Target, an Hpt domain-containing protein: MEHIDLAALQELQEVMEDEYNQLVETFIRDSEQRIAAMDEALAEHDAEQMRELAHSLKGSCLNMFITPLAHLAREIENLARERQLEPISPLILGLQQEFKTVSRLLKETLTD

Starting antibody Fv, numbered sequentially along each chain: VH: QVQLQHSGGGLEQPGGSLRISCAASGFTLRKSDMSWVRQAPGKGLQWVSTILSITGSTHYADSVRGRFTVSRDTSKNMVYLQMNSLRVEDTALYYCVKEGSDSDFWGQGTLVTVSS VL: DIQMTQSPATLSVSPGETVTLSCRASQSTLGDVAWYRHKAGQAPMILVSGVSYRASGAPARFSGSGYGTEFTLTITSLQSEDFAVYYCLQDFTPSYTFGQGTKVEVK

Backbone model:
Amino acid sequence: MEHIDLAALQELQEVMEDEYNQLVETFIRDSEQRIAAMDEALAEHDAEQMRELAHSLKGSCLNMFITPLAHLAREIENLARERQLEPISPLILGLQQEFKTVSRLLKETLTD
Amino acid sequence: QVQLQHSGGGLEQPGGSLRISCAASGFTLRKSDMSWVRQAPGKGLQWVSTILSITGSTHYADSVRGRFTVSRDTSKNMVYLQMNSLRVEDTALYYCVKEGSDSDFWGQGTLVTVSS
Amino acid sequence: DIQMTQSPATLSVSPGETVTLSCRASQSTLGDVAWYRHKAGQAPMILVSGVSYRASGAPARFSGSGYGTEFTLTITSLQSEDFAVYYCLQDFTPSYTFGQGTKVEVK
């Protein structure tokens, strides 16, 4: 599976019509904020907040057919649910790198 | 402890408007996504809308998009659902839901009836 | 849109039995699936989230599993409060899709 299932996303684009660009821009903005908040939650040892941030990011990614990023978020969510915060730090680095790629690809799908 | 107190339900005519509310306590709206879920008589559960905790961005089911608006007042810890252009099929028990990955919490619901 | 199809529509069983409820998603996803019990006159209660993680406060007799598009909820040693309607949910925060429900009723 690639970074984004672009065929599925194209079908979503056709259904959403005029709303597609806003959907993508909202996803990017919200995801940037969640990922930044994960760094904060990790520094504060806030496992509950980490779990909720990862859960929301995972759901947003699945909605946009962004499966590899969703998998990283699910791993973080599960570790946070078990209050195992130490292994999350390297996963956040991988998450940030994958999101950078995803954000670039999504921007290339924008119209007008 | 988490509590979600509903208000604002009632009877309305088709084409009318109604605002329902949910007062949250035991947590801050800045930290939890909030959803509205409804159940029409004799029917299953149907998601209606969500407002995201961090950005406040709003999301809607197709059946209500353009007619319903979810909003919040984080200083009062209140979530609102403004329902415009009401239809008979909007008749339902409306639940306010605190989202979470470990568990969620549902209010008791408020009844909205749309009939002529 | 993802659709969630539950089976069976109605299940007639005796207390103490073990039952398995099924839910099928219309397309293959990571399957962030939740299960709810809804007794008449009460708010729905979450039992399972993340396909297989029992929710805080849910009784140990509930377990979830699944892969691809196929998901199940297993209830061991069915109790009187378990005669209710059960919903599966595809959790794509910020949007959600419920299945149509399975009614579990006393035989």

All structures and binding outcomes here are computed predictions, untested by experiment.

## Mutant 1

Is heavy L52E/light F92V predicted to bind better than its parent, the starting design? Yes, and it becomes the new parent.

Heavy L52 only brushes target D30 and R34, whereas glutamate forms a salt bridge with R34. Light F92 rests against target L62 and N63 and makes a backbone hydrogen bond to N63, but the smaller valine merely grazes G59 and L62. Elsewhere, heavy K31 gains a salt bridge with target E44. The new charge pairs may outweigh the lost packing, though neither replacement is tested alone.

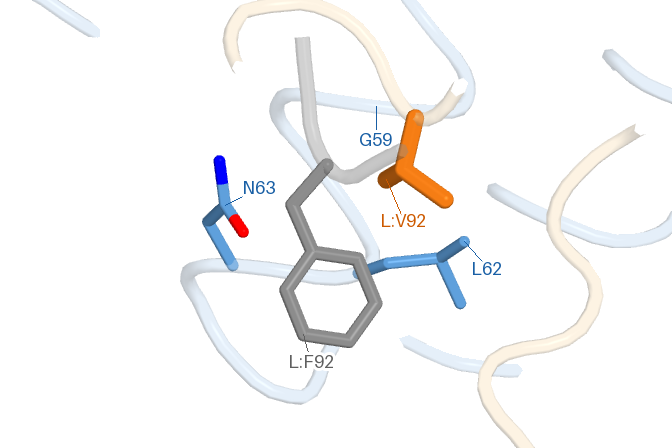
Light F92V beside target G59, L62 and N63, with the old side chain gray, the new one orange and target residues blue. Here and below, any dashes link polar atoms that lie close in one sampled model; the discussion ignores those that don't recur across predictions.

## Mutant 2

Does heavy I54F/light G31R improve recognition of the target? No, predicted recognition worsens greatly, and the parent stays.

Heavy I54 lies against target A37, Q49 and L53, while light G31 has no stable contact. The mutant cannot be placed reliably on the target, so no new contacts explain the loss. Either larger side chain might crowd the interface.

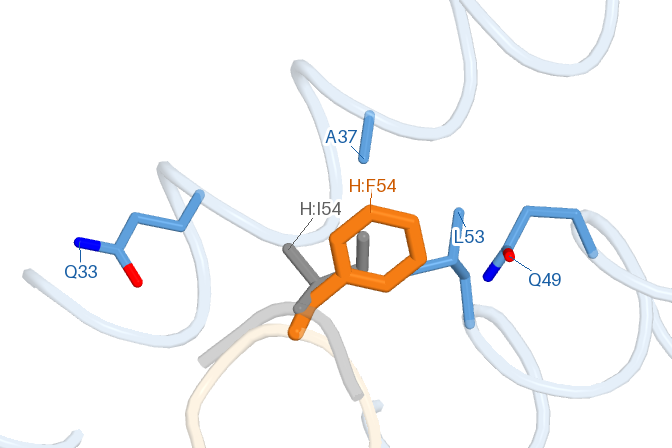
Heavy I54F with target Q33, A37, Q49 and L53.

## Mutant 3

Good or bad for binding: light L30Q/V92F? Very good, by prediction, and both replacements carry forward.

Light L30 touches target L62 and H71. Glutamine keeps the L62 contact, and its amide adds a hydrogen bond to target R74 that leucine's side chain cannot make. The restored light F92 settles against target L62, and heavy S101 gains hydrogen bonds to target E48. Both the polar tip and the aromatic ring may contribute.

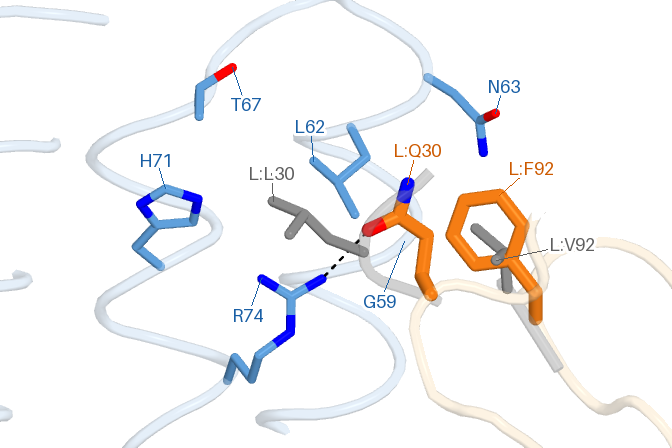
Light L30Q/V92F near target L62, N63, H71 and R74.

## Mutant 4

Is binding gained or reduced with light T93Y? Predicted binding is gained, and this mutant becomes the parent.

Light T93 offers only a backbone hydrogen bond to target N63. Tyrosine keeps it, lies across target S56, G59 and S60, and hydrogen-bonds to R34. As the sole replacement, it earns the credit. Those small helix residues probably leave room for a broad ring whose hydroxyl can reach the arginine.

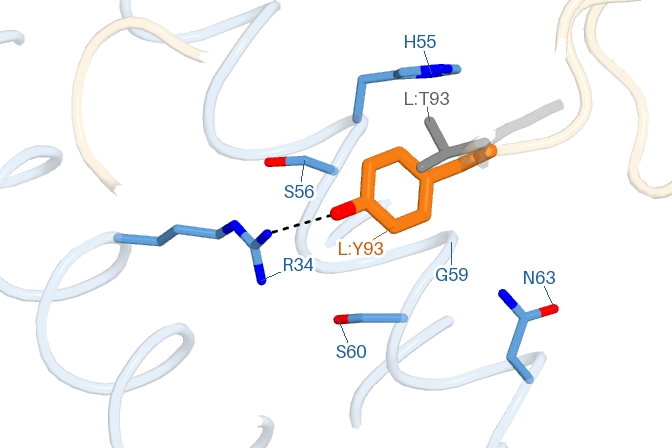
Light T93Y among target R34, S56, G59, S60 and N63.

## Mutant 5

Is heavy D33Y/light D91S bad news for binding? No, the prediction is neither good nor bad, so the parent remains.

Heavy D33 makes a backbone hydrogen bond to target E52 but brings two negative charges together. Tyrosine touches that glutamate without the repulsion and hydrogen-bonds to target S56. At light 91, serine trades aspartate's packing and hydrogen bond with target H55 for a backbone hydrogen bond. Gains and losses may cancel.

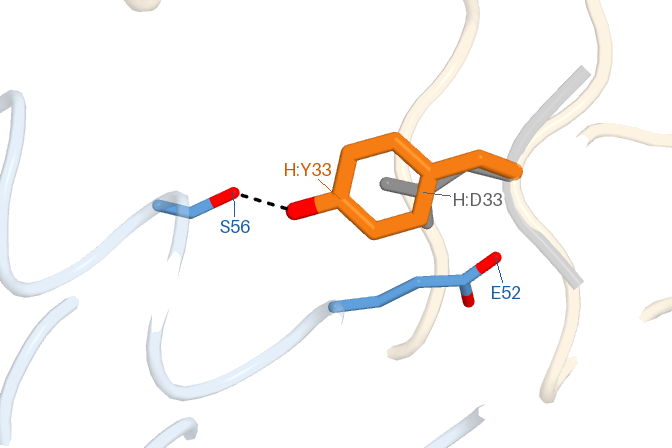
Heavy D33Y beside target E52 and S56.

## Mutant 6

Is heavy D33P/light Y96D a better binder than the parent? Yes, it is predicted to be, and both replacements are kept.

Proline stays against target E52, shedding aspartate's repulsive charge and backbone hydrogen bond. Light Y96 only skims target H55, and its replacement has no lasting contact. Light F92 regains packing with target L62. Charge relief could help, but mutant 5 removes the same charge without a net gain, so the cause remains uncertain.

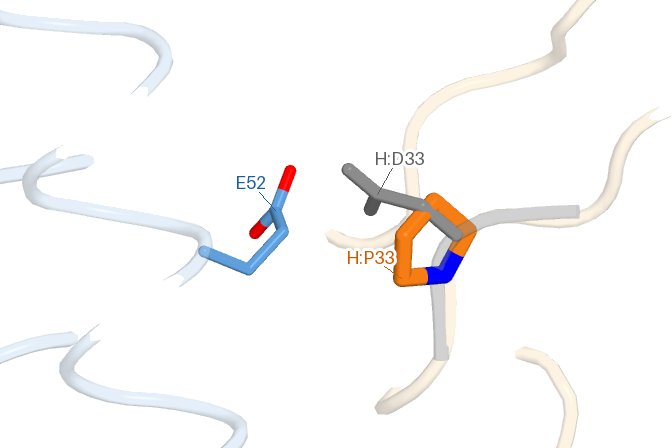
Heavy D33P next to target E52.

## Mutant 7

Does heavy E99S/light Y93G confer improved recognition? No, modelled recognition worsens, and the pair is dropped.

Heavy E99 scarcely reaches target E48, so serine has little contact to lose. Glycine at light 93 gives up the packing over target S56, G59 and S60 and the hydrogen bonds to R34 and N63. Given mutant 4, the missing tyrosine is the likelier cause.

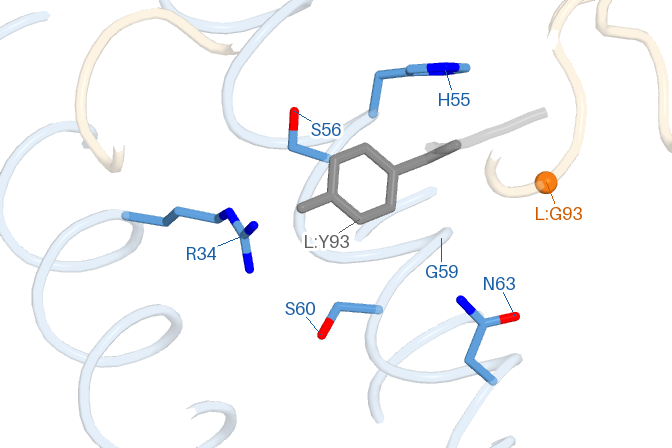
Light Y93G with target R34, S56, G59, S60 and N63.

## Mutant 8

Is light S49H good or bad for binding? Neither, as computed, and the parent stands.

Light S49, a framework residue, already hydrogen-bonds to target R81. Histidine keeps that bond and adds packing against the arginine, apparently to little benefit.

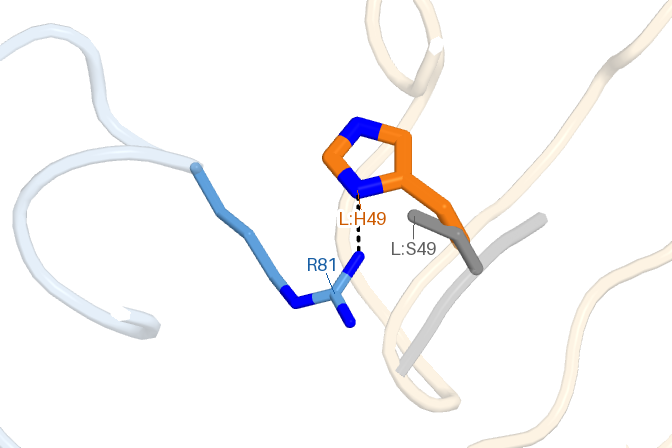
Light S49H beside target R81.

## Mutant 9

Does binding rise or fall with heavy T55M/light Y93Q? Predicted binding falls, so neither replacement is kept.

Methionine retains heavy T55's contacts with target D30 and R34 and adds Q33, but neighboring heavy I54 exchanges target Q33, A37 and L53 for Q49. Light Q93 touches target H55 and S56 and hydrogen-bonds to S56 and N63, yet loses tyrosine's contacts with R34, G59 and S60. A flexible amide seems a poor substitute for the ring, although the heavy-chain shift may also matter.

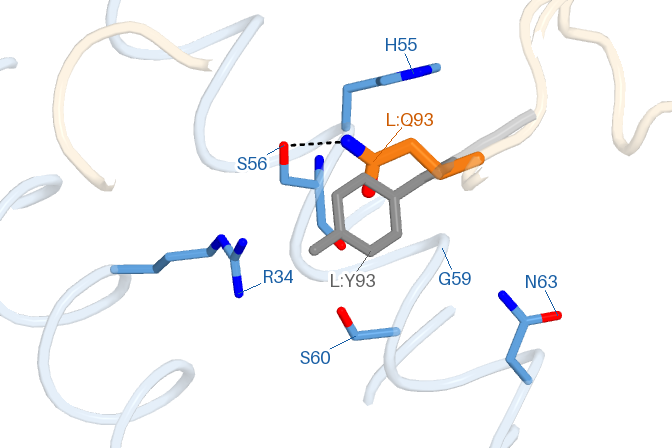
Light Y93Q among target R34, H55, S56, G59, S60 and N63.

## Mutant 10

Does heavy S101R/light Q30N spell bad news for binding? No, little change is expected, and the parent stays.

Heavy S101 hydrogen-bonds to target E48 and R51. Arginine keeps the backbone bond to E48 and the packing with R51, but puts two positive charges close together. The shorter light N30 still touches target L62 while losing the bond to R74. These lost hydrogen bonds appear dispensable.

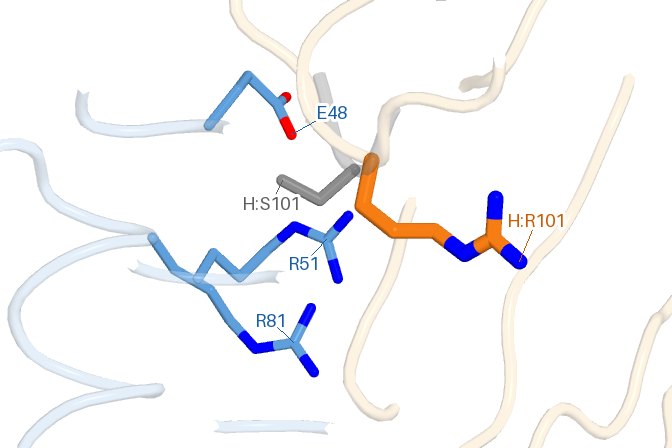
Heavy S101R near target E48, R51 and R81.

## Mutant 11

Does heavy I54H/light Y93G make a better binder than the parent? No, it is predicted to be poorer and is set aside.

Histidine keeps heavy I54's contacts with target A37 and L53, leaves Q33 and hydrogen-bonds to Q49. Glycine again loses all of light Y93's contacts, and light Q30 parts from target L62 and R74. The similar result in mutant 7 points toward the shared loss of tyrosine.

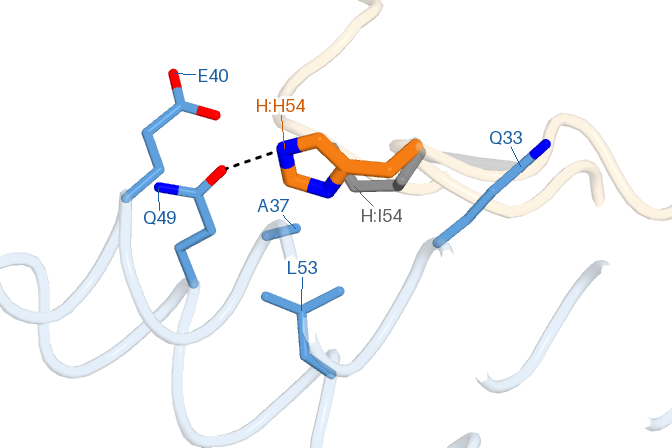
Heavy I54H with target Q33, A37, Q49 and L53.

## Mutant 12

Does heavy P33V/S57E improve recognition? No, predicted recognition is essentially unaffected, and the parent is retained.

Valine rests against target E52 much as proline does. At heavy 57, glutamate swaps serine's hydrogen bond with target D30 for a salt bridge with R29, while lying against the negatively charged D30. Attraction and repulsion plausibly offset each other.

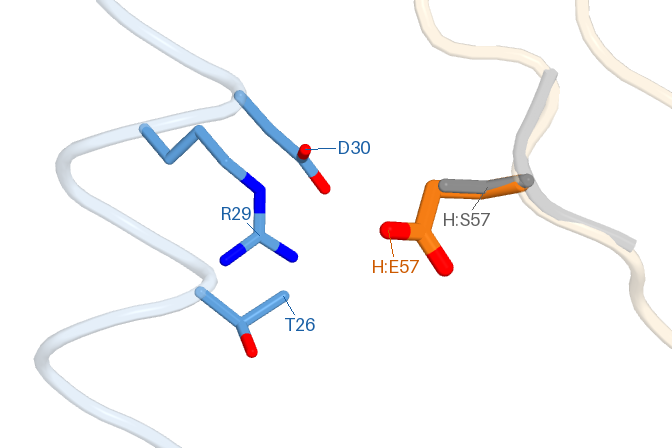
Heavy S57E beside target T26, R29 and D30.

## Mutant 13

Good or bad for binding: heavy R30G/light Y53V? Neither, according to the prediction, so the parent continues.

Neither arginine nor glycine at heavy 30 makes a persistent target contact. Valine at light 53 meets target R81 and E82 just as tyrosine does, suggesting that this spot does not need a ring.

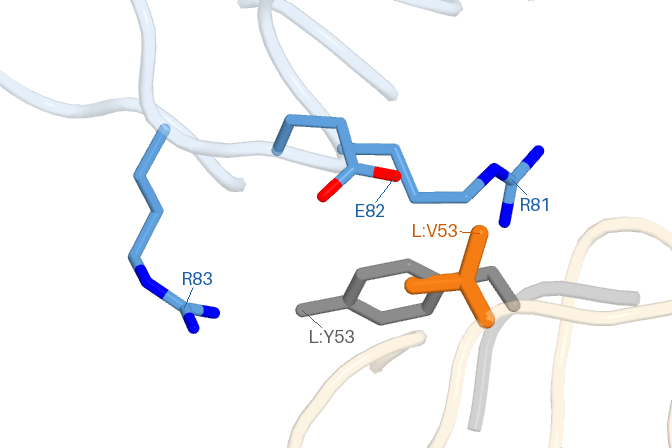
Light Y53V near target R81, E82 and R83.

## Mutant 14

Is binding gained or reduced with heavy E52Y/light F92Y? Neither: computed binding is about unchanged, and the pair is not adopted.

Tyrosine at heavy 52 loses the salt bridge with target R34 but replaces repulsion from target E52 with packing. Light Y92 keeps phenylalanine's contacts with target G59 and L62 and now hydrogen-bonds to N63, while heavy S57 loses its bond to target D30. The exchanges may balance out.

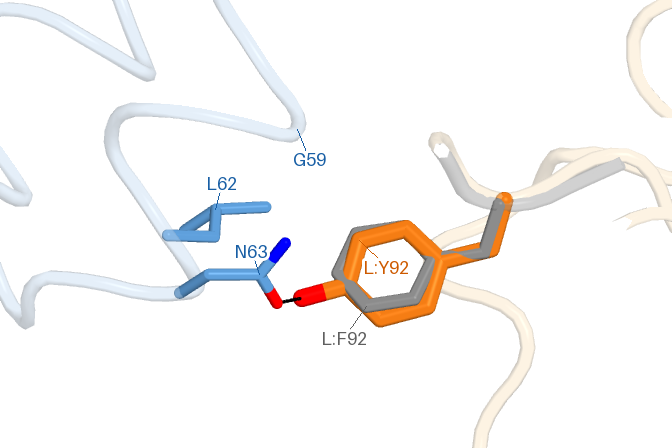
Light F92Y with target G59, L62 and N63.

## Mutant 15

Is heavy E52D/light G50N bad news for binding? No, it is predicted to be neither good nor bad, and the parent holds.

The shorter acid at heavy 52 keeps the salt bridge with target R34 and avoids target E52. Light N50 leans on target R81, which glycine hardly reaches. However, hydrogen bonds from heavy S101 to target E48 and from light S49 to target R81 disappear, perhaps erasing any benefit.

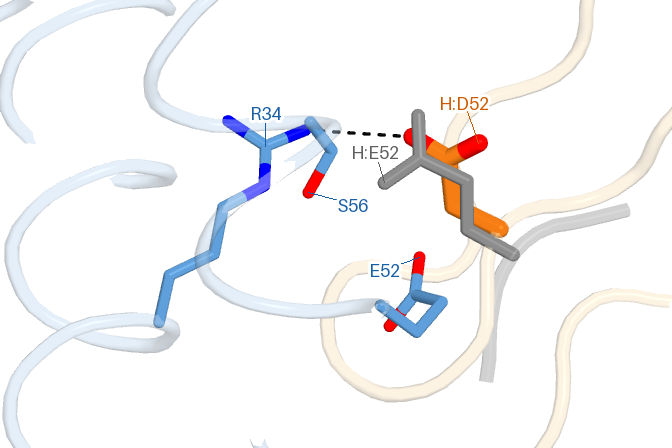
Heavy E52D beside target R34, E52 and S56.

## What the predictions favor

The best design is mutant 6, predicted to bind far better than the start. It carries heavy D33P/L52E and light L30Q/T93Y/Y96D, with light F92 restored.

Its sequence: VH: QVQLQHSGGGLEQPGGSLRISCAASGFTLRKSPMSWVRQAPGKGLQWVSTIESITGSTHYADSVRGRFTVSRDTSKNMVYLQMNSLRVEDTALYYCVKEGSDSDFWGQGTLVTVSS VL: DIQMTQSPATLSVSPGETVTLSCRASQSTQGDVAWYRHKAGQAPMILVSGVSYRASGAPARFSGSGYGTEFTLTITSLQSEDFAVYYCLQDFYPSDTFGQGTKVEVK

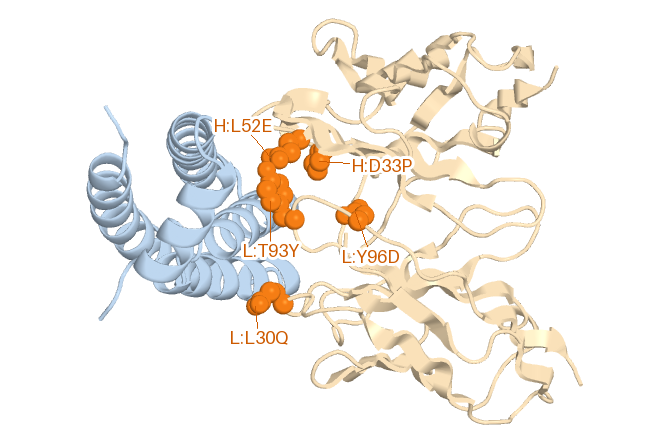
The final complex, with the target pale blue, the binder pale orange and side chains that differ from the start as orange spheres.

The predictions most clearly favor tyrosine at light 93, covering target S56, G59 and S60 and reaching R34. Evidence from paired replacements also supports an aromatic ring at light 92 and an amide at light 30, both against target L62.

On the heavy chain, they favor a compact, uncharged residue at 33 beside target E52, and an acid at 52 facing target R34, although tyrosine is tolerated there alongside light F92Y. Heavy I54 supplies aliphatic packing with target Q33, A37 and L53. Salt bridges from heavy K31, heavy D102 and light D32 to target E44, R83 and K58, respectively, are modelled but never tested by replacement.

The predictions argue against glycine or glutamine at light 93 and against combining heavy I54F with light G31R. Extra packing around target R81, or a new charge placed beside a like charge, brings no predicted gain in the mutants tried.